# Side-chain changes in a minibinder against early nodulin-like protein 14

The starting design is a 72-residue minibinder that lays its strands and neighbouring loops against the phytocyanin domain of early nodulin-like protein 14 from Arabidopsis thaliana.

Target sequence: NEVTVGGKSGDWKIPPSSSYSFTEWAQKARFKVGDFIVFRYESGKDSVLEVTKEAYNSCNTTNPLANYTDGETKVKLDRSGPFYFISGANGHCEKGQKLSLVVIS

Starting design: EVYYEPVKVKVGGKTYKLESMIVEDDDGEKEYYFYFDEDNEEADFITDEDFKELKKILKERYGGNARLLRIR

Predicted complex (target, then binder):
Amino acid sequence: NEVTVGGKSGDWKIPPSSSYSFTEWAQKARFKVGDFIVFRYESGKDSVLEVTKEAYNSCNTTNPLANYTDGETKVKLDRSGPFYFISGANGHCEKGQKLSLVVIS
Amino acid sequence: EVYYEPVKVKVGGKTYKLESMIVEDDDGEKEYYFYFDEDNEEADFITDEDFKELKKILKERYGGNARLLRIR
Repeated sequence: NEVTVGGKSGDWKIPPSSSYSFTEWAQKARFKVGDFIVFRYESGKDSVLEVTKEAYNSCNTTNPLANYTDGETKVKLDRSGPFYFISGANGHCEKGQKLSLVVIS
Repeated sequence: EVYYEPVKVKVGGKTYKLESMIVEDDDGEKEYYFYFDEDNEEADFITDEDFKELKKILKERYGGNARLLRIR
């Protein structure tokens, strides 16, 4: 199953207001092992970093677990437990472009 | 390591059945994720008030980093 971040018309970008949270959006779905999460953004101007919990909390972009720049990033959720994603674009994570989700097997 | 345990929590006069997913790191630190199982109809009937109280109780029992997931 594939779930696109931000829903049908959503993009991976700085949220339009402080009241929007990708994490709260994600909590409305039950993610299972084998699902894909899909990020859409402009290649060359943004990125998707898979990171540790600590890097997620601090918006540290230095040593990500994975770095994606292809503009339509599909990440297979291949284990149960938490996953953390932030934007690698300068200042974007601090402005709310981050997502945490939990996969239940 | 990830493992699963069922848990029951009483809120007022009602007992809620939850599942827990426990994520343990190499240092022995545990993260607790609580949720209603996919087939559990109680998720459809729980009030916002009981949901908040359930979350409070879980954090008191398992630590402030425990999470009650609102998944459907």

Binder Met21 and Tyr35 rest against target Ile104, binder Tyr33 covers target Pro82 and Val102, and binder Leu69 also meets Val102. Around this nonpolar patch, binder Glu31 and Glu38 form salt bridges with target Lys53 and Lys32, respectively. All structures and binding outcomes here are computed predictions, untested by experiment.

## p.Tyr33Leu + p.Tyr35Trp

Both tyrosines lie on the binder's third strand, Tyr33 against target Pro82 and Val102, Tyr35 against target Ile104. Predicted affinity is lower than for the starting design, which remains the current lead. The mutant cannot be placed reliably on the target, so contacts offer no explanation.

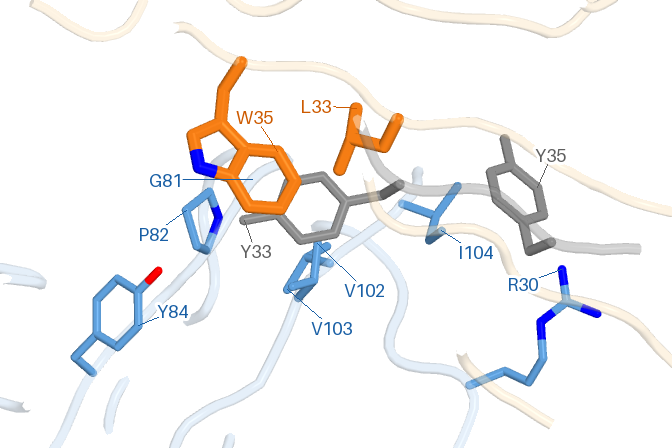
p.Tyr33Leu + p.Tyr35Trp near target Pro82, Val102 and Ile104, with old side chains gray, new ones orange and target residues blue. In every panel, a dashed line is a polar contact in that particular model; a bond that most other predictions lack is treated as absent in the text.

## p.Val2Ile + p.Met21Leu + p.Tyr33Phe

On three binder strands, Val2 grazes target Ser80, Met21 meets target Ile104, and Tyr33 covers target Pro82 and Val102. This mutant is expected to bind slightly more tightly and becomes the current lead.

Leu21 contacts target Gly81, which Ile2 also brushes, and Phe33 keeps both partners. Binder Arg67 gains a hydrogen bond to target Ser100. Shedding the hydroxyl may suit the nonpolar patch, but no mutation is isolated.

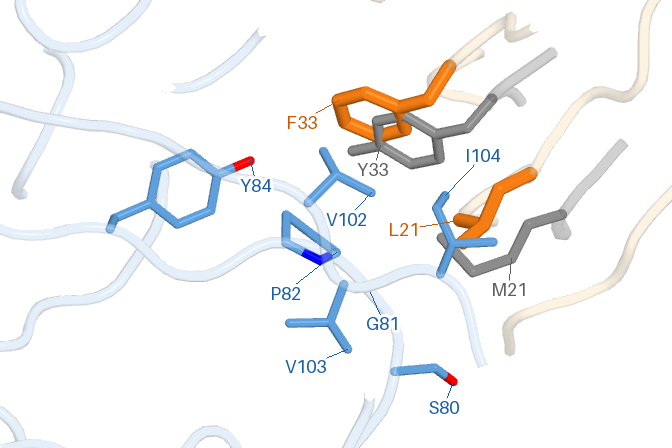
p.Met21Leu + p.Tyr33Phe near target Gly81, Pro82, Val102 and Ile104.

## p.Arg67Gln + p.Arg70Tyr

In the binder's C-terminal loop, Arg67 hydrogen-bonds to target Ser100, and Arg70 pairs backbone to backbone with target Gln27. After these mutations, the binder is predicted to bind more tightly, and both are carried forward.

Gln67 hydrogen-bonds to target Gln27, while Tyr70 preserves the backbone pairing. Removing positive charge near target Lys28 and Arg30 may help, though the two contributions cannot be separated.

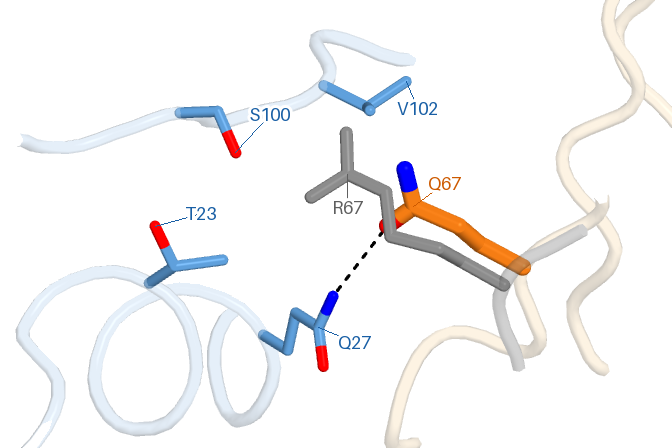
p.Arg67Gln near target Gln27 and Ser100.

## p.Asp37Glu + p.Leu69Tyr

In the binder's loops, Asp37 brushes target Arg30, and Leu69 sits against target Gln27 and Val102. The predicted outcome is a loss of affinity, leaving the current lead unchanged.

Both replacements keep the same partners, and binder Glu38 gains a salt bridge with target Arg30. These contacts do not explain the loss, although tyrosine may fit the leucine's site less comfortably.

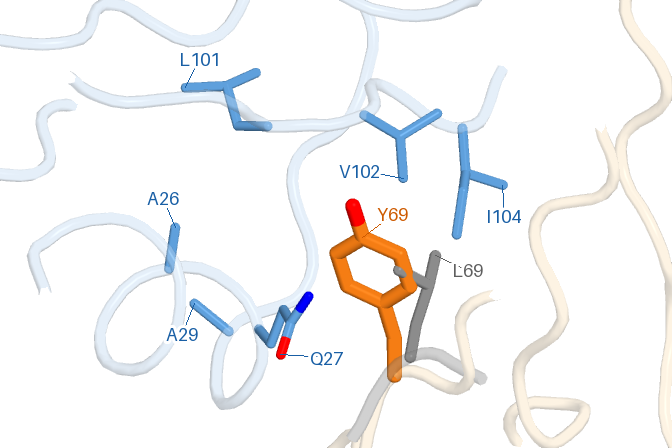
p.Leu69Tyr near target Gln27 and Val102.

## p.Ile71Pro

Binder Ile71, in the C-terminal loop, lies against target Arg30. Modelled affinity is higher with proline, and this mutant becomes the current lead.

Pro71 only skims Arg30, and binder Phe36 and Glu38 lose contacts around target Arg30 and Lys32. In exchange, binder Leu21 reaches target Val102, and binder Glu31 and Gln67 hydrogen-bond to target Tyr84 and Ser100, respectively. Proline restricts backbone rotation and may hold the loop in a shape that seats the rest of the interface better.

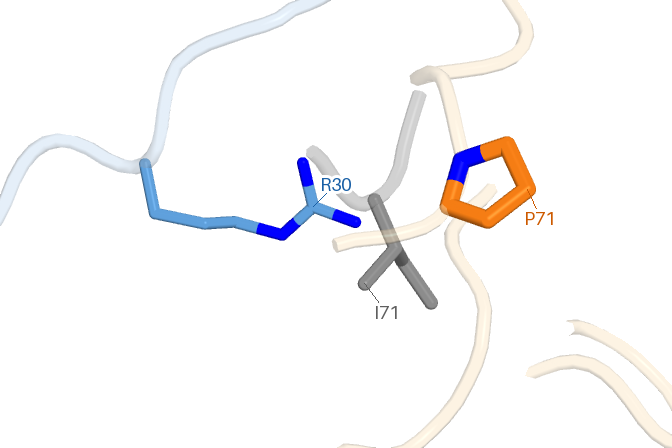
p.Ile71Pro beside target Arg30.

## p.Tyr70His

Binder Tyr70 now lies along target helix residues Glu24, Gln27 and Lys28, hydrogen-bonding to Glu24 and, through its backbone, to target Gln27 and Arg30. The mutant is expected to bind less tightly than the current lead and is dropped.

His70 retains the backbone bonds but loses Glu24, and binder Gln67 releases target Ser100. The smaller ring probably cannot span the helix surface as tyrosine does.

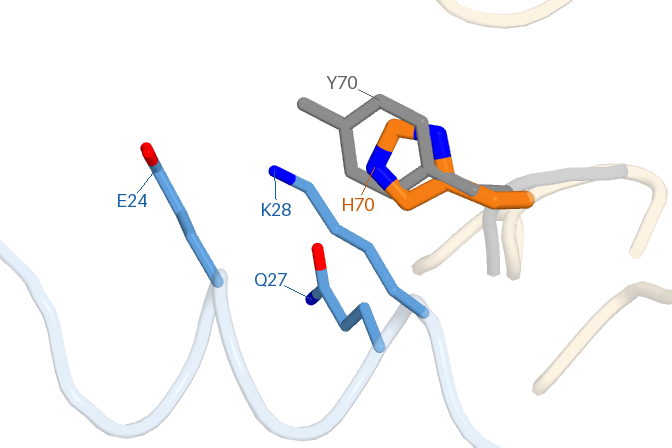
p.Tyr70His near target Glu24, Gln27 and Lys28.

## p.Ile22Val + p.Lys55Glu + p.Gly63Asn

Binder Ile22 (second strand), Lys55 (second helix) and Gly63 (a loop) make no lasting contact with the target. After these mutations, the binder is predicted to bind far more loosely, and none is kept.

Glu55 hydrogen-bonds to target Gln27, while binder Gln67 loses its bonds to target Gln27 and Ser100. Competition for Gln27 is plausible, as is a change in binder shape from the other mutations.

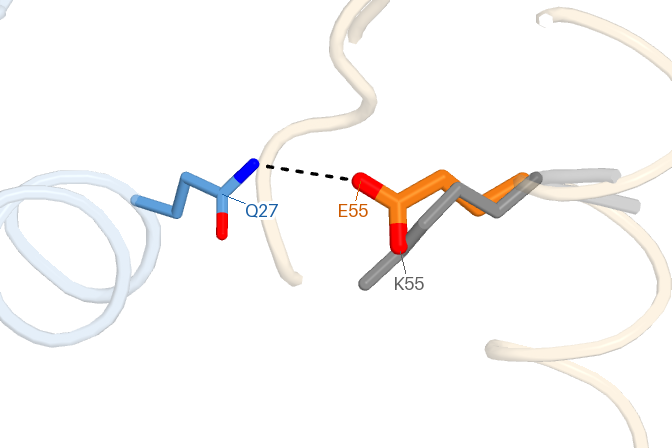
p.Lys55Glu near target Gln27.

## p.Asp27Asn + p.Phe33Tyr + p.Tyr70His

Binder loop residue Asp27 has no regular target partner, Phe33 covers target Pro82 and Val102, and Tyr70 lines the target helix. The prediction is a loss of affinity, so the current lead stands.

Asn27 stays unengaged, Tyr33 loses target Pro82, and His70 loses target Glu24. Histidine alone gives a comparable setback, so the other mutations need not be harmful.

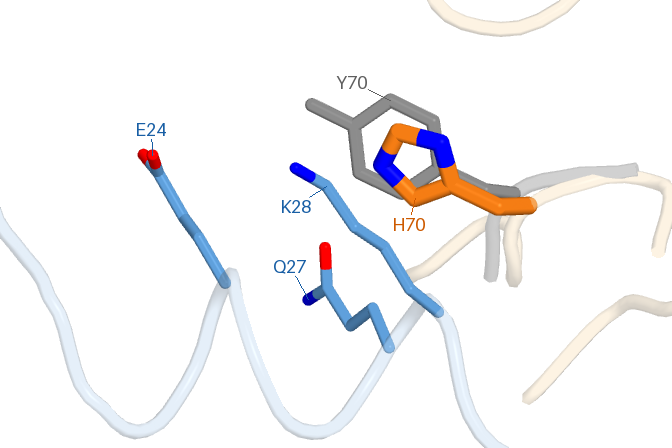
p.Tyr70His beside target Glu24, Gln27 and Lys28.

## p.Phe33Tyr + p.Lys55Glu + p.Tyr70His

Binder Phe33 and Tyr70 engage the target's nonpolar patch and helix, respectively, while Lys55 has no consistent partner. Computed affinity is far lower than for the current lead, which is retained.

No dependable bound arrangement emerges. The loss exceeds that of the preceding mutant, casting suspicion on Glu55, although that mutation is never tested alone.

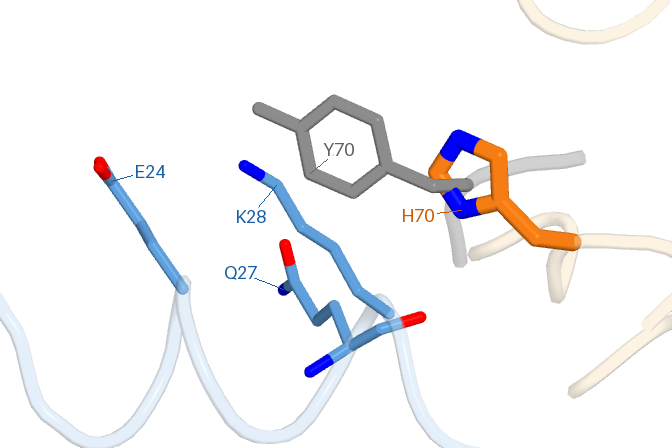
p.Tyr70His with target Glu24, Gln27 and Lys28.

## p.Phe33Met + p.Gln67Arg + p.Leu69Glu

Binder Phe33 and Leu69 share target Val102, Leu69 also meets target Gln27 and Arg30, and Gln67 bonds to target Gln27 and Ser100. This mutant is expected to bind much less tightly and is discarded.

Its placement is too uncertain to assign contacts. Burying a carboxylate beside valine could be costly, but the lost ring and restored arginine may also matter.

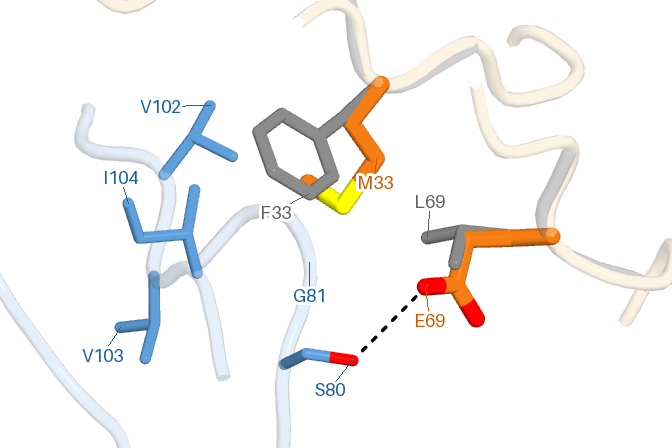
p.Leu69Glu + p.Phe33Met near target Gly81, Val102 and Ile104, with the old binder laid onto the new pose.

## p.Phe33Ile + p.Tyr70Leu

Binder Phe33 spans target Pro82 and Val102, and Tyr70 hydrogen-bonds to target Glu24. With both rings replaced, the binder is predicted to bind far more loosely, and the current lead stays.

Ile33 keeps only Val102. Leu70 still lies along the helix but cannot make the Glu24 bond, and binder Leu21 loses target Val102 and Ile104. Branched aliphatic side chains may cover these surfaces less well than flat rings.

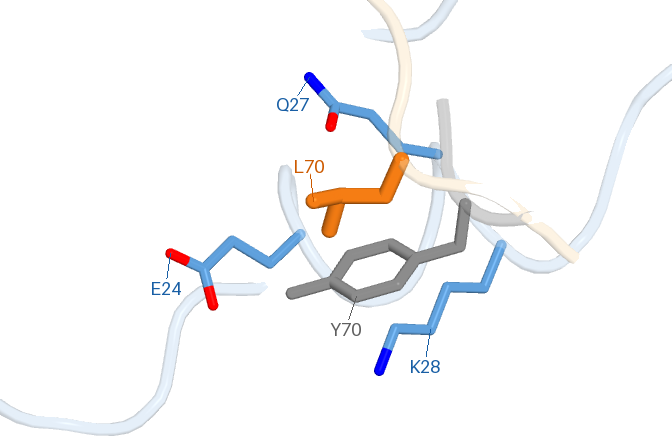
p.Tyr70Leu near target Glu24, Gln27 and Lys28.

## p.Leu21Phe + p.Gln67Arg

Binder Leu21 nestles among target Gly81, Val102 and Ile104, while Gln67 links target Gln27 and Ser100. The predicted outcome is a large loss of affinity, and neither mutation is kept.

The mutant has no trustworthy position on the target. Phenylalanine might crowd the patch, or arginine might disturb the polar links, but neither idea can be confirmed.

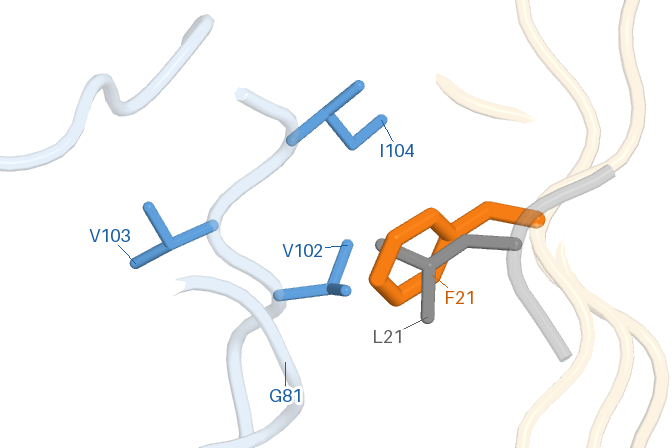
p.Leu21Phe near target Gly81, Val102 and Ile104.

## p.Ile2Val + p.Phe33Tyr + p.Tyr70Arg

These mutations restore starting residues where binder Ile2 grazes target Ser80 and Gly81, Phe33 covers target Pro82 and Val102, and Tyr70 lines the target helix. Modelled affinity is far lower, so the current lead holds.

Val2 brushes only Ser80, Tyr33 loses Pro82, and Arg70 makes just glancing contact with target Gln27 and Arg30. Losing the grip on the helix is a plausible contributor.

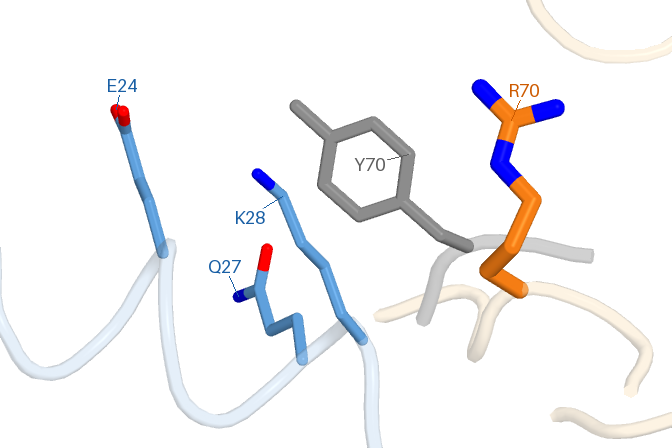
p.Tyr70Arg near target Glu24, Gln27 and Lys28.

## p.Tyr35Gly

Binder Tyr35 extends from the third strand onto target Ile104. The mutant is expected to bind far less tightly and is not retained.

Gly35 hardly reaches Ile104. Binder Tyr4 and Glu19 pick up contact with it, but binder Leu21 loses target Val102 and Ile104. The ring probably both covers Ile104 and supports nearby packing, and glycine may also loosen the strand.

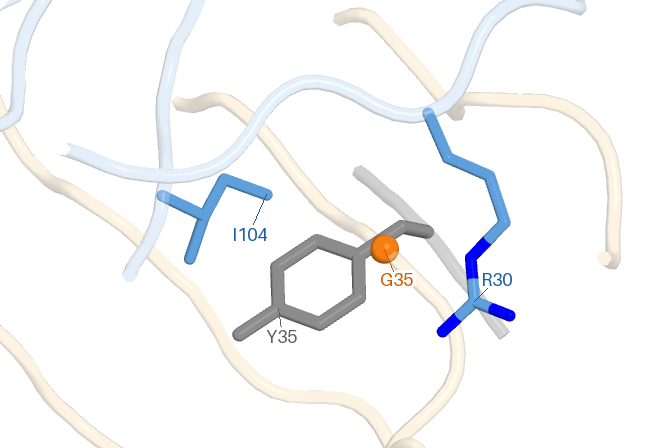
p.Tyr35Gly near target Arg30 and Ile104.

## p.Gln67Val + p.Tyr70Lys

Binder Gln67 hydrogen-bonds to target Gln27 and Ser100, and Tyr70 to target Glu24. After these mutations, predicted binding is much looser, and the current lead is unchanged.

Val67, lacking a polar side chain, only brushes Gln27. Lys70 keeps the backbone bonds but loses Glu24 and puts positive charge beside target Lys28. Lost hydrogen bonds and repulsion may both contribute.

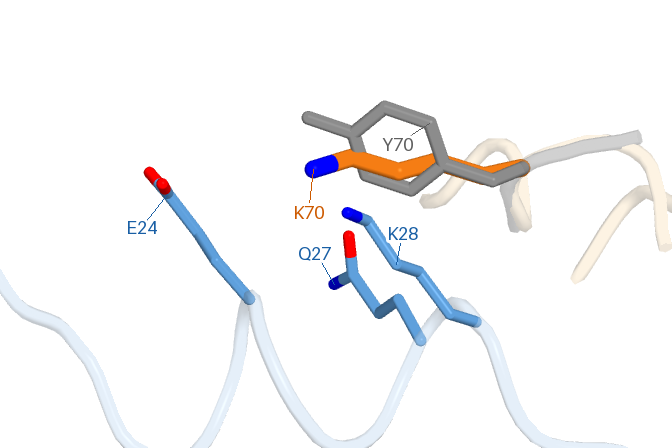
p.Tyr70Lys near target Glu24, Gln27 and Lys28.

## p.Glu41Pro + p.Tyr70His

Glu41, in the binder's first helix, has no persistent target contact, whereas Tyr70 touches target Glu24, Gln27, Lys28 and Arg30. A loss of affinity is predicted, and the pair is dropped.

Pro41 remains unengaged, and His70 keeps only the Gln27 backbone pairing and contact with Lys28. The result resembles histidine alone, suggesting that this proline offers no rescue.

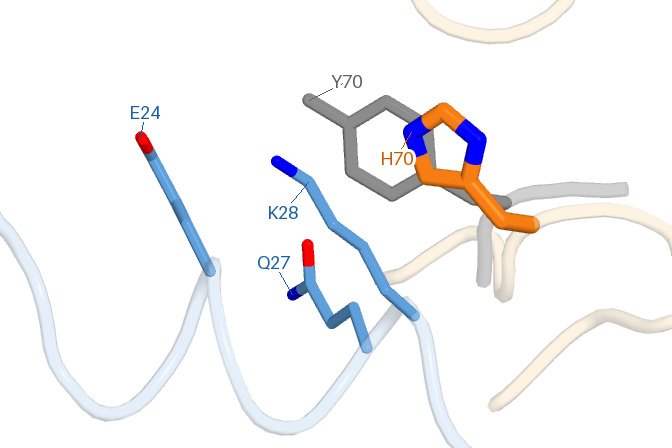
p.Tyr70His alongside target Glu24, Gln27 and Lys28.

## p.Arg72Tyr

The binder's terminal Arg72 rests against target Arg30 despite their like charges. Predicted affinity is similar with tyrosine, so the current lead keeps arginine.

Tyr72 maintains that contact and adds a hydrogen bond to Arg30. However, binder Gln67 loses target Ser100, and binder Tyr70 loses its packing against target Glu24, which may offset the relief from repulsion.

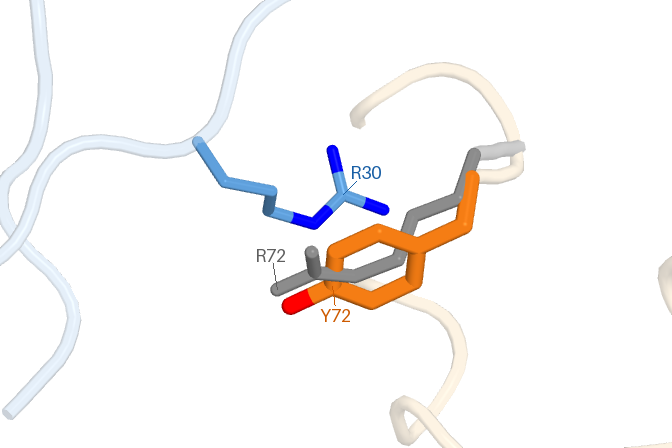
p.Arg72Tyr beside target Arg30.

## p.Glu31Thr + p.Leu69Lys

Binder Glu31, on the third strand, forms a salt bridge with target Lys53 and a hydrogen bond with target Tyr84. Binder Leu69 touches target Gln27, Arg30 and Val102. The mutant is expected to bind far less tightly and is set aside.

Thr31 makes only a hydrogen bond to Lys53, while Lys69 bonds to the backbone of target Ala26 and Ala29. Binder Tyr70 loses its backbone bond to Arg30. New salt bridges elsewhere apparently fail to compensate, perhaps because Lys69 brings charge into a largely nonpolar site.

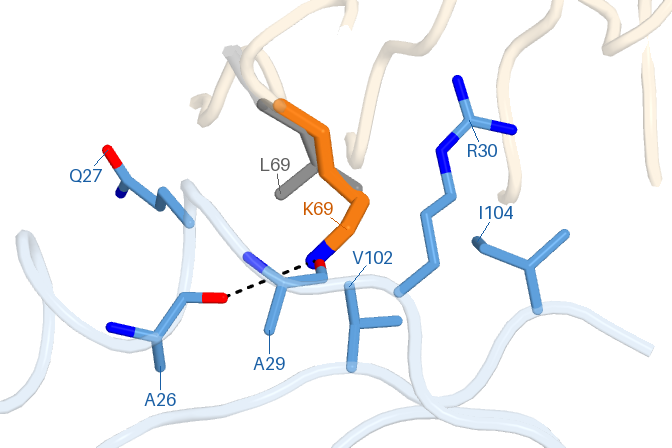
p.Leu69Lys near target Ala26, Ala29, Arg30 and Val102.

## The resulting design and the target's preferences

The best design overall carries p.Val2Ile + p.Met21Leu + p.Tyr33Phe + p.Arg67Gln + p.Arg70Tyr + p.Ile71Pro. It is predicted to bind far better than the starting design, with moderate confidence in the modelled interface.

Final design: EIYYEPVKVKVGGKTYKLESLIVEDDDGEKEYFFYFDEDNEEADFITDEDFKELKKILKERYGGNAQLLYPR

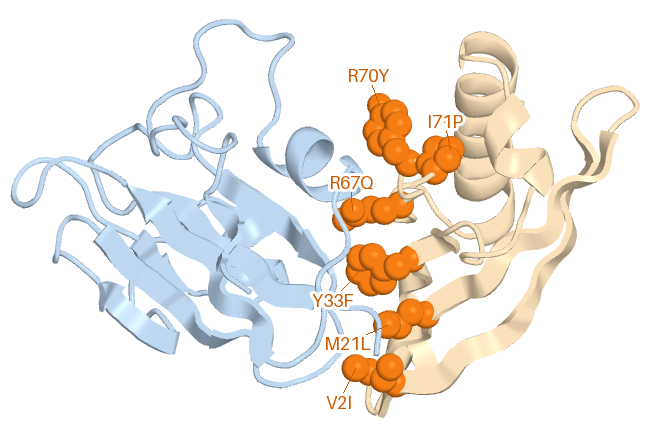
The whole final complex, with the target pale blue, the binder pale orange and side chains that differ from the start as orange spheres.

The predictions favor nonpolar cover over target Gly81, Pro82, Val102 and Ile104, supplied by leucines at binder positions 21 and 69, phenylalanine at 33 and tyrosine at 35. Of these, only Tyr35 is tested alone. Along the target helix they favor binder Tyr70, whose ring and hydroxyl combine packing with a bond to target Glu24, followed by proline at 71. Polar support comes from binder Gln67, facing target Gln27 and Ser100, and binder Glu31, facing target Lys53 and Tyr84. Binder position 72 accepts arginine or tyrosine.

In the binder, the predictions disfavor glycine at 35 and histidine at 70. On the weaker evidence of combined mutations, they also disfavor positive charge at 67 or 70, either charge at 69, glutamate at 55, nonaromatic residues at 33, and bulkier rings at 21, 35 or 69.